# Nanobody variants against a bacterial heme-binding protein

Target, a bacterial heme-binding protein: MLTNVEAKNAMKAAIDEATKNNWKVVIAITDDAGRLVLLERMDGVQAGSINIAQGKARTSALFNRNSALFEEALKTRPALVTLGENMLQGGVPIFANGQIIGAIGVSGVTSAQDEQIAKAGVAAIKGADAPK

Starting nanobody, numbered sequentially along the chain: QVQLQESGGGLVQAGGSLRLSCAASGITLRGNVVAWYRQTPGKQRERIAIIYNNNIIRYVDSVKGRFTISRDDAKNTMYLQMNSLIPEDTAVYYCNLLFLGEDDVDDFWGRGTQVTVSS

Predicted complex (target, then binder):
Amino acid sequence: MLTNVEAKNAMKAAIDEATKNNWKVVIAITDDAGRLVLLERMDGVQAGSINIAQGKARTSALFNRNSALFEEALKTRPALVTLGENMLQGGVPIFANGQIIGAIGVSGVTSAQDEQIAKAGVAAIKGADAPK
Amino acid sequence: QVQLQESGGGLVQAGGSLRLSCAASGITLRGNVVAWYRQTPGKQRERIAIIYNNNIIRYVDSVKGRFTISRDDAKNTMYLQMNSLIPEDTAVYYCNLLFLGEDDVDDFWGRGTQVTVSS
């Protein structure tokens, strides 16, 4: 189970990564069922990123995959959007000893930059597996 | 060749129950994402129940408490138990499997089974 302390540490690392690059984002951290634990909305980010960051985290938690998998699949299978899940890159699951414990989703910059921020957050959790 | 085959549909009076089955061949249900969808004429398919690959189950509000999705991995079959049926549940019901490979995603669909709920 992702603890609140672990989520706060991940949030701080993700915010630091965004700040050093002068990126304005929303960062959402969820448990293994995609239920929200923490959300940070940086000043100046568009409001639409609030729901998008949460959707990316939820997808990563529930499917145990980087949400980038789905964005890549949409290039050849656009009907996948009808599955009702957020399909955009920027979500990264948190594993500990091979077990899903949560996810981080980021929205506000390019999809690759969003994912970079999410991975920085995951990497800061002691005992978590390295993000892929 | 992957096939999903629904069965158990039919005509039922309001308040009644049906159990839909979806037998899979050519692919295993275990470890994959499985779901039930329904569609009425002129509308898009609606996902009504899903089992994610981490075994979490979700329902849309309109069926929550009345429908139960399940699977029997030994029989490679998933089910939808439909209780307290109302005429608004009338639709073609489809089973769906989402395969999550390392680098790819594939979706598979059954042909559908009609459920008709009379008042």
């Amino acid at each position: 189970m992702l603890t609140n302390v672990e989520a706060k540490n991940a949030m701080k690392a993700a915010i630091d990564e965004a700040t050093k690059n002068n990126w304005k984002v929303v960062i959402a951290i969820t448990d293994d069922a995609g239920r929200l634990v923490l959300l940070e909305r940086m000043d100046g980010v568009q409001a639409g990123s609030i729901n998008i960051a949460q959707g990316k985290a939820r997808t990563s938690a529930l499917f145990n995959r980087n949400s980038a998998l789905f964005e890549e699949a949409l290039k050849t299978r656009p009907a996948l959007v009808t599955l009702g899940e957020n399909m955009l890159q920027g979500g990264v699951p948190i594993f500990a000893n091979g077990q899903i414990i949560g996810a981080i989703g980021v929205s506000g910059v390019t999809s690759a930059q969003d994912e970079q921020i999410a991975k920085a957050g995951v990497a800061a959790i002691k005992g978590a597996d390295a993000p892929k | 060749q992957v096939q999903l085959q629904e069965s158990g549909g039919g005509l039922v009076q309001a308040g009644g129950s049906l159990r839909l089955s979806c037998a899979a061949s050519g692919i295993t249900l275990r470890g994959n994402v499985v779901a039930w969808y329904r569609q009425t004429p002129g509308k898009q398919r609606e996902r009504i129940a899903i089992i994610y690959n981490n075994n979490i189950i979700r329902y849309v509000d309109s069926v929550k408490g009345r429908f139960t999705i399940s699977r029997d991995d030994a029989k490679n079959t998933m089910y939808l138990q439909m209780n307290s049926l109302i005429p608004e549940d009338t639709a073609v019901y489809y089973c769906n499997l989402l395969f999550l490979g390392e680098d790819d995603v594939d979706d598979f669909w059954g042909r559908g089974t009609q459920v008709t709920v009379s008042s």

All structures and outcomes described here were computed, and none was measured in an experiment.

## N53L

With N53L in CDR2, the variant ranked far higher than the starting design and became the reference, the design on which further changes were made. Asparagine had packed against target F63 and hydrogen-bonded to its backbone. Leucine gave up that bond but lay against both F63 and N64, suggesting that nonpolar coverage was worth more here.

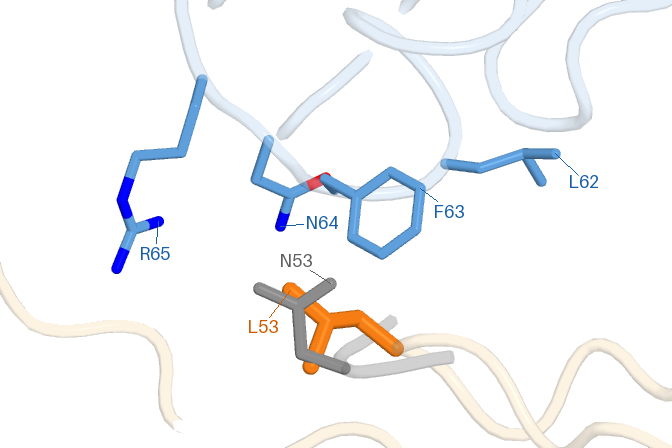
N53L beside target L62, F63, N64 and R65, with the old side chain gray, the new one orange and target residues blue. The close-ups each come from a single predicted structure, whose polar contacts are dashed; some don't hold up in repeat predictions, and the text doesn't count them.

## Y52G

The CDR2 change Y52G ranked far lower than the reference and was dropped. Tyrosine had rested against target L62, F63 and E85 and hydrogen-bonded to E85, whereas glycine only grazed L62. New contacts elsewhere, including binder I50 against target F63, apparently could not replace the missing side chain.

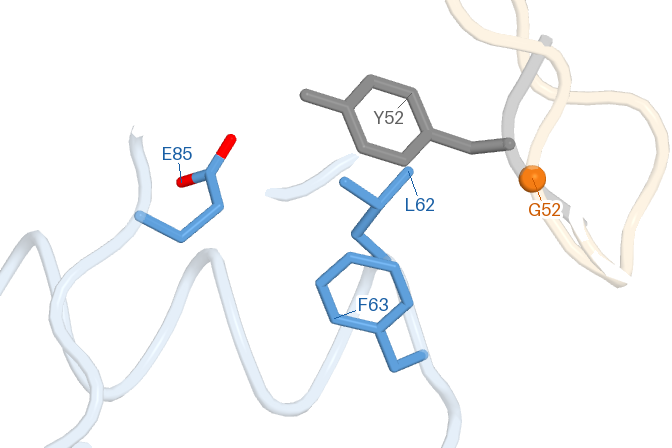
Y52G with target L62, F63 and E85.

## N54R

N54R, also in CDR2, ranked higher and was carried into the new reference. Asparagine had only brushed target N64 and I100. Arginine packed against I100 and hydrogen-bonded to N64 and the backbones of target D32 and A61. Its length and multiple donor groups probably let it reach acceptors that asparagine could not span.

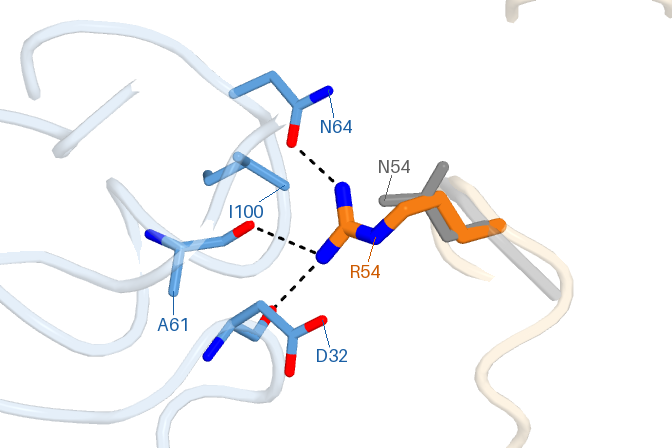
N54R with target D32, A61, N64 and I100.

## Y52W

The Y52W variant ranked much lower, so tyrosine stayed. Tryptophan still covered target L62, F63 and E85, but lacked the hydrogen bonds that tyrosine made to target R58 and E85 in this reference. An aromatic surface alone seemed insufficient.

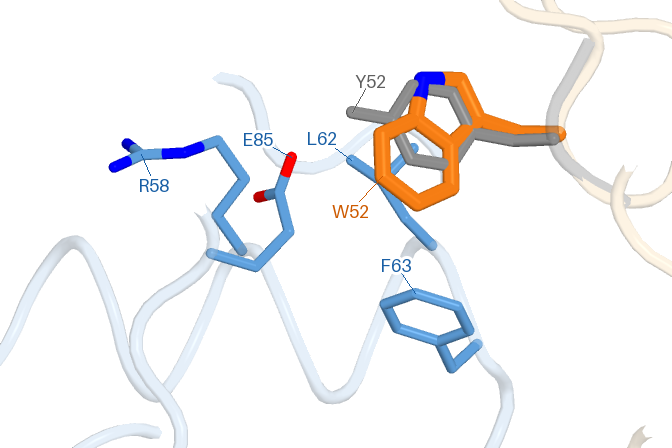
Y52W with target R58, L62, F63 and E85.

## L100I

In CDR3, L100I ranked about level with the reference and was not adopted. Isoleucine kept the contact with target F63 and traded a backbone hydrogen bond to target R65 for packing against R65 and F70. The gains and losses of these similar aliphatic residues may have cancelled out.

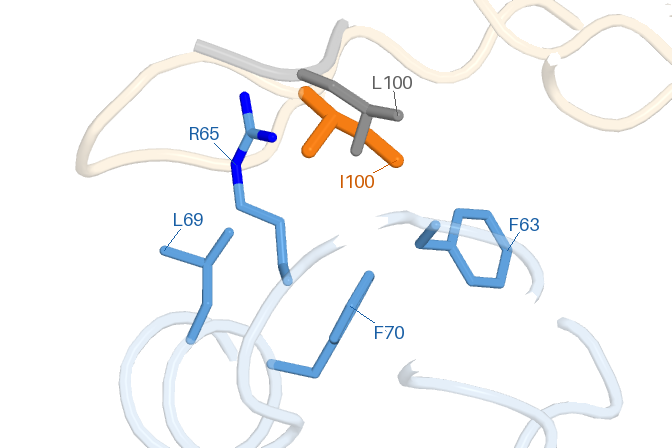
L100I with target F63, R65, L69 and F70.

## L100Y

L100Y ranked far lower, leaving leucine in place. Tyrosine lay against target F63 and R65 without the backbone hydrogen bond to R65. Isoleucine had lost that bond at no net cost, so a likelier explanation was that the larger, more polar ring fitted poorly and offered no compensating contact with target F70.

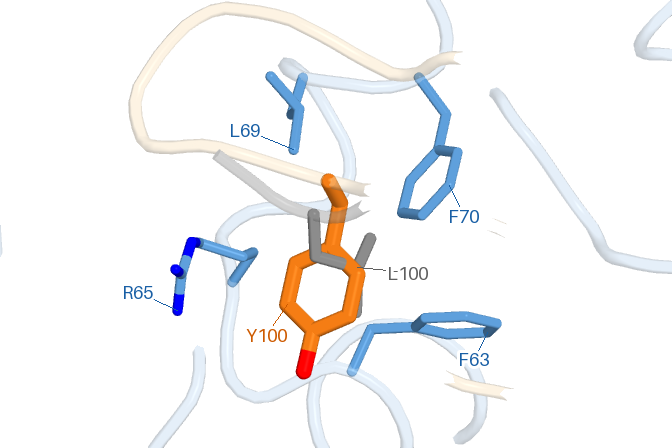
L100Y with target F63, R65, L69 and F70.

## N55G

The variant carrying N55G in CDR2 ranked lower and was set aside. Neither residue made a lasting contact with the target, but binder R54 lost its bond to the target A61 backbone, and binder L98 came off target L83. Glycine may have acted indirectly by loosening the loop.

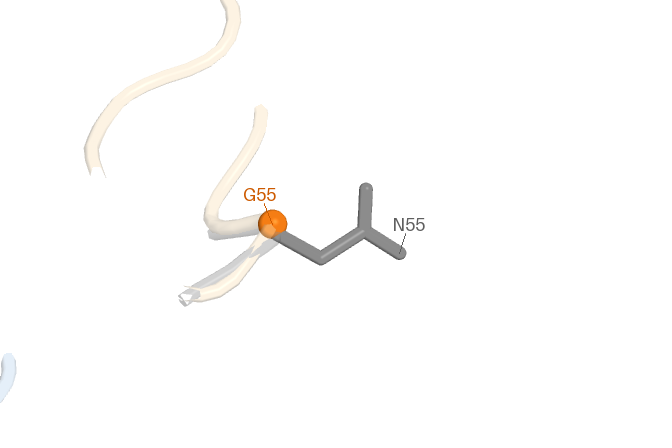
N55G, with no target residue near enough to be drawn.

## Y52I

Y52I ranked far below the reference and was discarded. Isoleucine touched target L62 and F63 but lost the packing against E85 and the hydrogen bonds to target R58 and E85. The salt bridge to target E85 also passed from binder R47 to binder R58. A nonpolar side chain appeared to serve only part of this mixed surface.

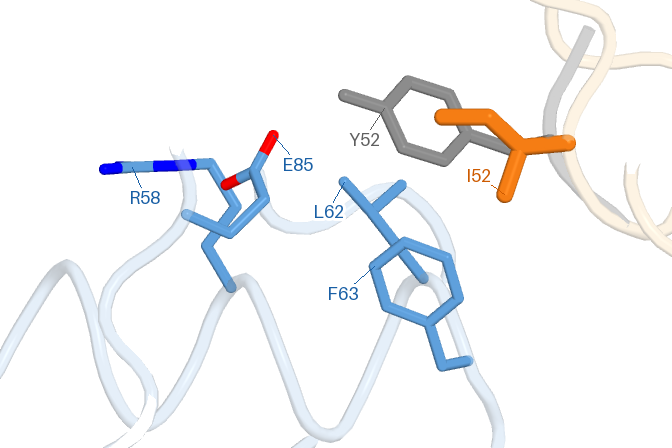
Y52I with target R58, L62, F63 and E85.

## D106Y

The CDR3 change D106Y left the ranking essentially unchanged, and the reference kept aspartate. Both residues packed against target R77, but only aspartate formed a salt bridge with it. The charge pair therefore seemed dispensable when the packing remained.

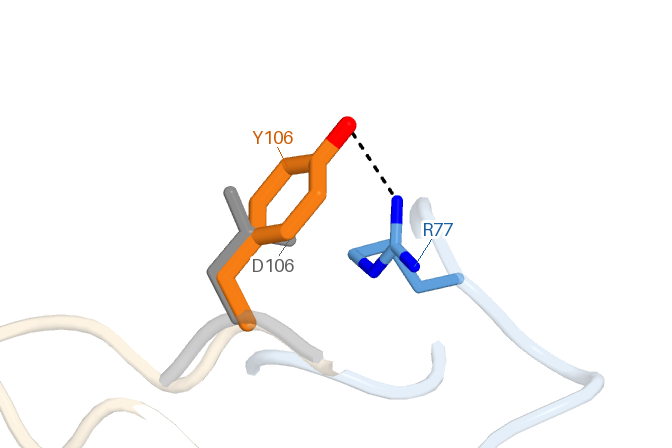
D106Y with target R77.

## Y52D

With Y52D, the design ranked far lower and was not kept. Its pose could not be predicted reliably, so there were no new contacts to compare. A short, negative side chain would be expected to cover target L62 and F63 less well than tyrosine had, and to repel target E85.

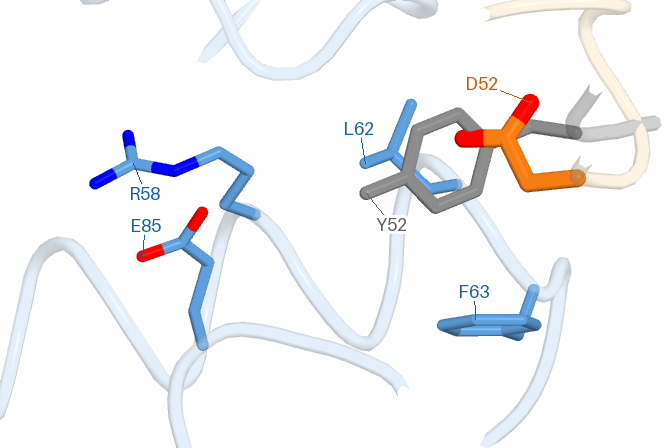
Y52D with target R58, L62, F63 and E85.

## R54Y

R54Y ranked much lower, and arginine was retained. Tyrosine still hydrogen-bonded to target N64 and lay against N64 and I100, but the bonds to the target D32 and A61 backbones disappeared. A rigid ring with a lone hydroxyl probably could not reproduce arginine's spread of donors.

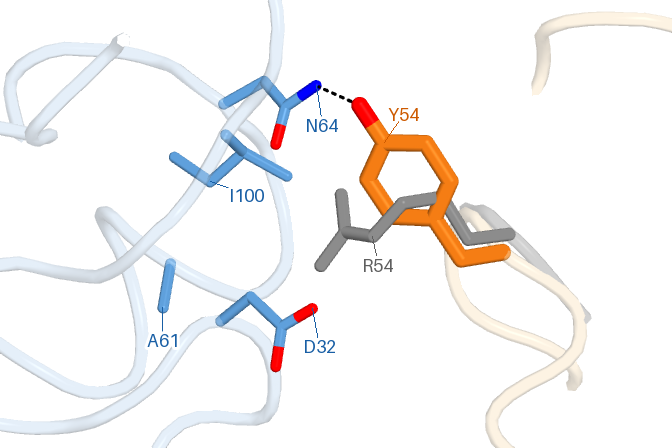
R54Y with target D32, A61, N64 and I100.

## D106P

The D106P variant ranked lower and was dropped. Proline lost the salt bridge to target R77 and most of the packing against it. Farther away, the salt bridge from binder R47 to target E85 and the hydrogen bond from binder Y52 to target R58 also went. Since tyrosine had been tolerated at 106, reduced packing or a constrained backbone was a more plausible cause than the missing charge.

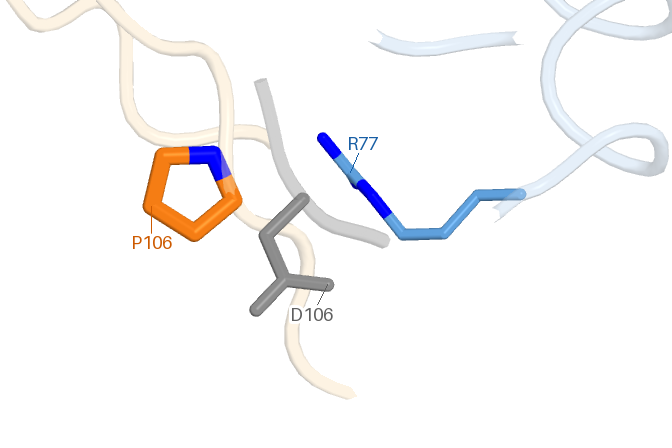
D106P with target R77.

## R54L

R54L ranked below the reference, which stayed as it was. Leucine rested against target D32 and I100 but could make none of arginine's hydrogen bonds to D32, A61 and N64. This again pointed to the value of bonding to the target backbone, although the contacts did not explain why leucine cost less than tyrosine.

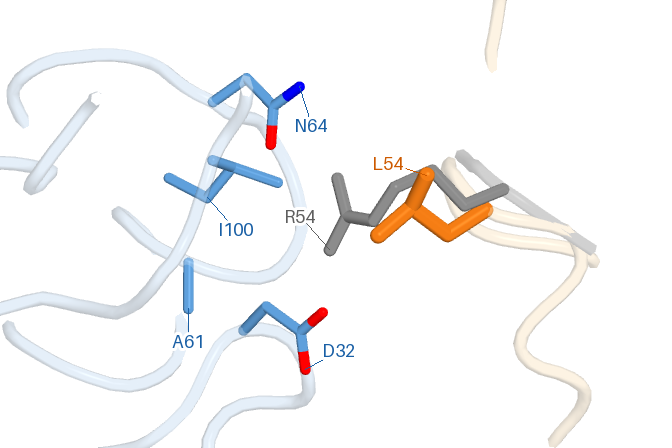
R54L with target D32, A61, N64 and I100.

## I56T

In CDR2, I56T ranked lower and was not carried forward. Isoleucine had touched target A33 and L62, while the smaller, more polar threonine reached only L62. Binder R54 also lost its hydrogen bonds to target D32, A61 and N64, so isoleucine may have helped to position that arginine.

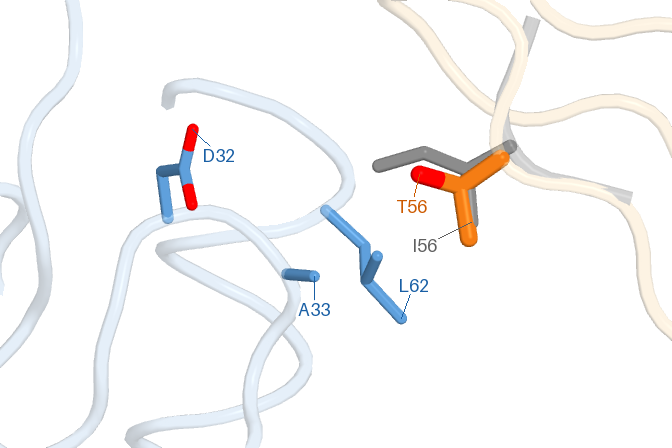
I56T with target D32, A33 and L62.

## G101F

G101F in CDR3 gave a lower-ranking variant, so glycine remained. Phenylalanine only skimmed target R65, and the backbone hydrogen bonds from binder positions 100 and 101 to R65 were lost, though binder E102 gained one. The bulky side chain probably shifted the loop out of a shape that glycine allowed.

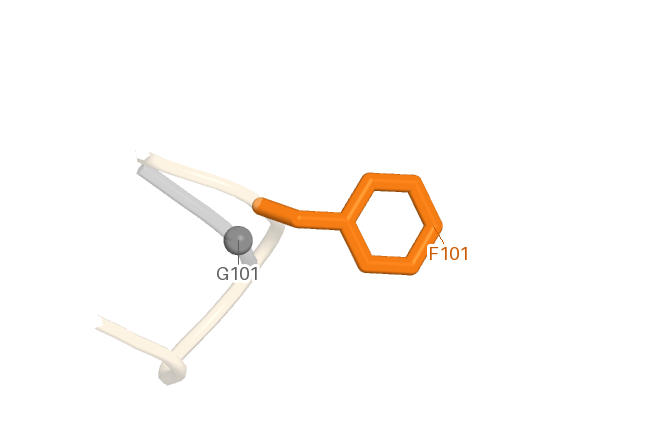
G101F, with no target residue near enough to be drawn.

## D107A

The CDR3 change D107A ranked higher and became part of the reference. Aspartate had formed a salt bridge with target R77 and packed against target L80, whereas alanine made only light contact with L80 and L83. Binder Y37 gained a hydrogen bond to the target L83 backbone and the backbone of binder V105 gained one to R77, while binder L98 left L83. Removing a charge beside these leucines may have helped, as may the new bonds, but alanine's own contacts did not explain the gain.

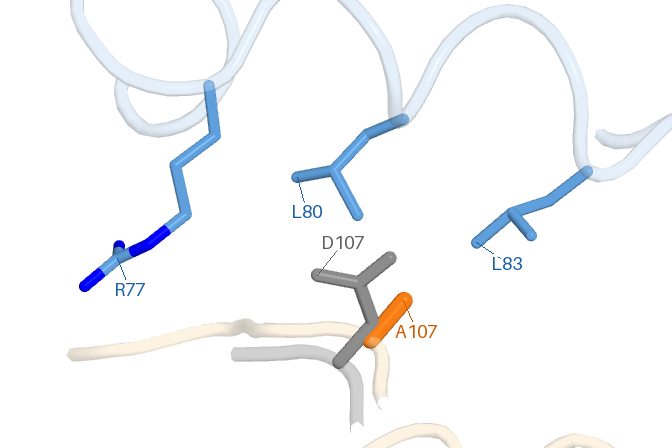
D107A with target R77, L80 and L83.

## N53L, N54R and D107A together

The best design carried these three changes, ranked far higher than the start and had a confidently predicted interface.

Final sequence: QVQLQESGGGLVQAGGSLRLSCAASGITLRGNVVAWYRQTPGKQRERIAIIYLRNIIRYVDSVKGRFTISRDDAKNTMYLQMNSLIPEDTAVYYCNLLFLGEDDVDAFWGRGTQVTVSS

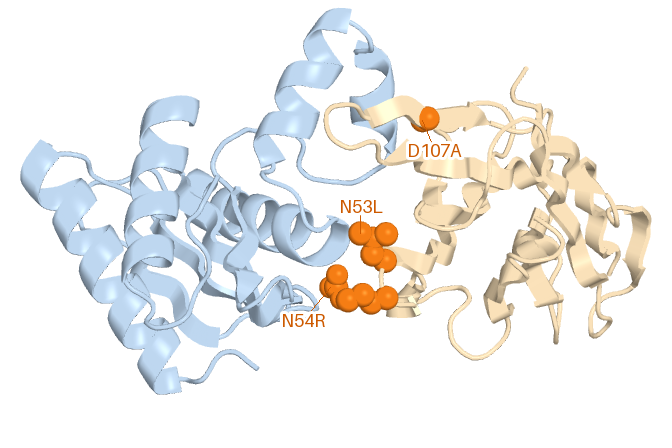
The whole final complex, with the target pale blue, the binder pale orange and the side chains that differ from the start as orange spheres.

## What the predictions favored

In CDR2, the predictions favored tyrosine at 52, with its ring against target L62 and F63 and its hydroxyl bonded to E85. They preferred nonpolar leucine at 53 beside target F63 and N64, arginine at 54 to reach the target D32 and A61 backbones, and isoleucine at 56 against target A33 and L62.

In CDR3, they favored leucine or isoleucine at 100 against target F63, glycine at 101 beside target R65, a residue at 106 that packed against target R77, and small, neutral alanine over aspartate at 107. Binder V33 and L98 also touched target F63, binder V105 covered target L69 and F70, and framework residues Y37, R47 and W109 engaged the target's L83 and E85 patch, but none of these positions was varied.

The changes to avoid, by these predictions, were any tested replacement of binder Y52 or R54, tyrosine at 100, phenylalanine at 101, threonine at 56, and the backbone-altering choices of glycine at 55 and proline at 106.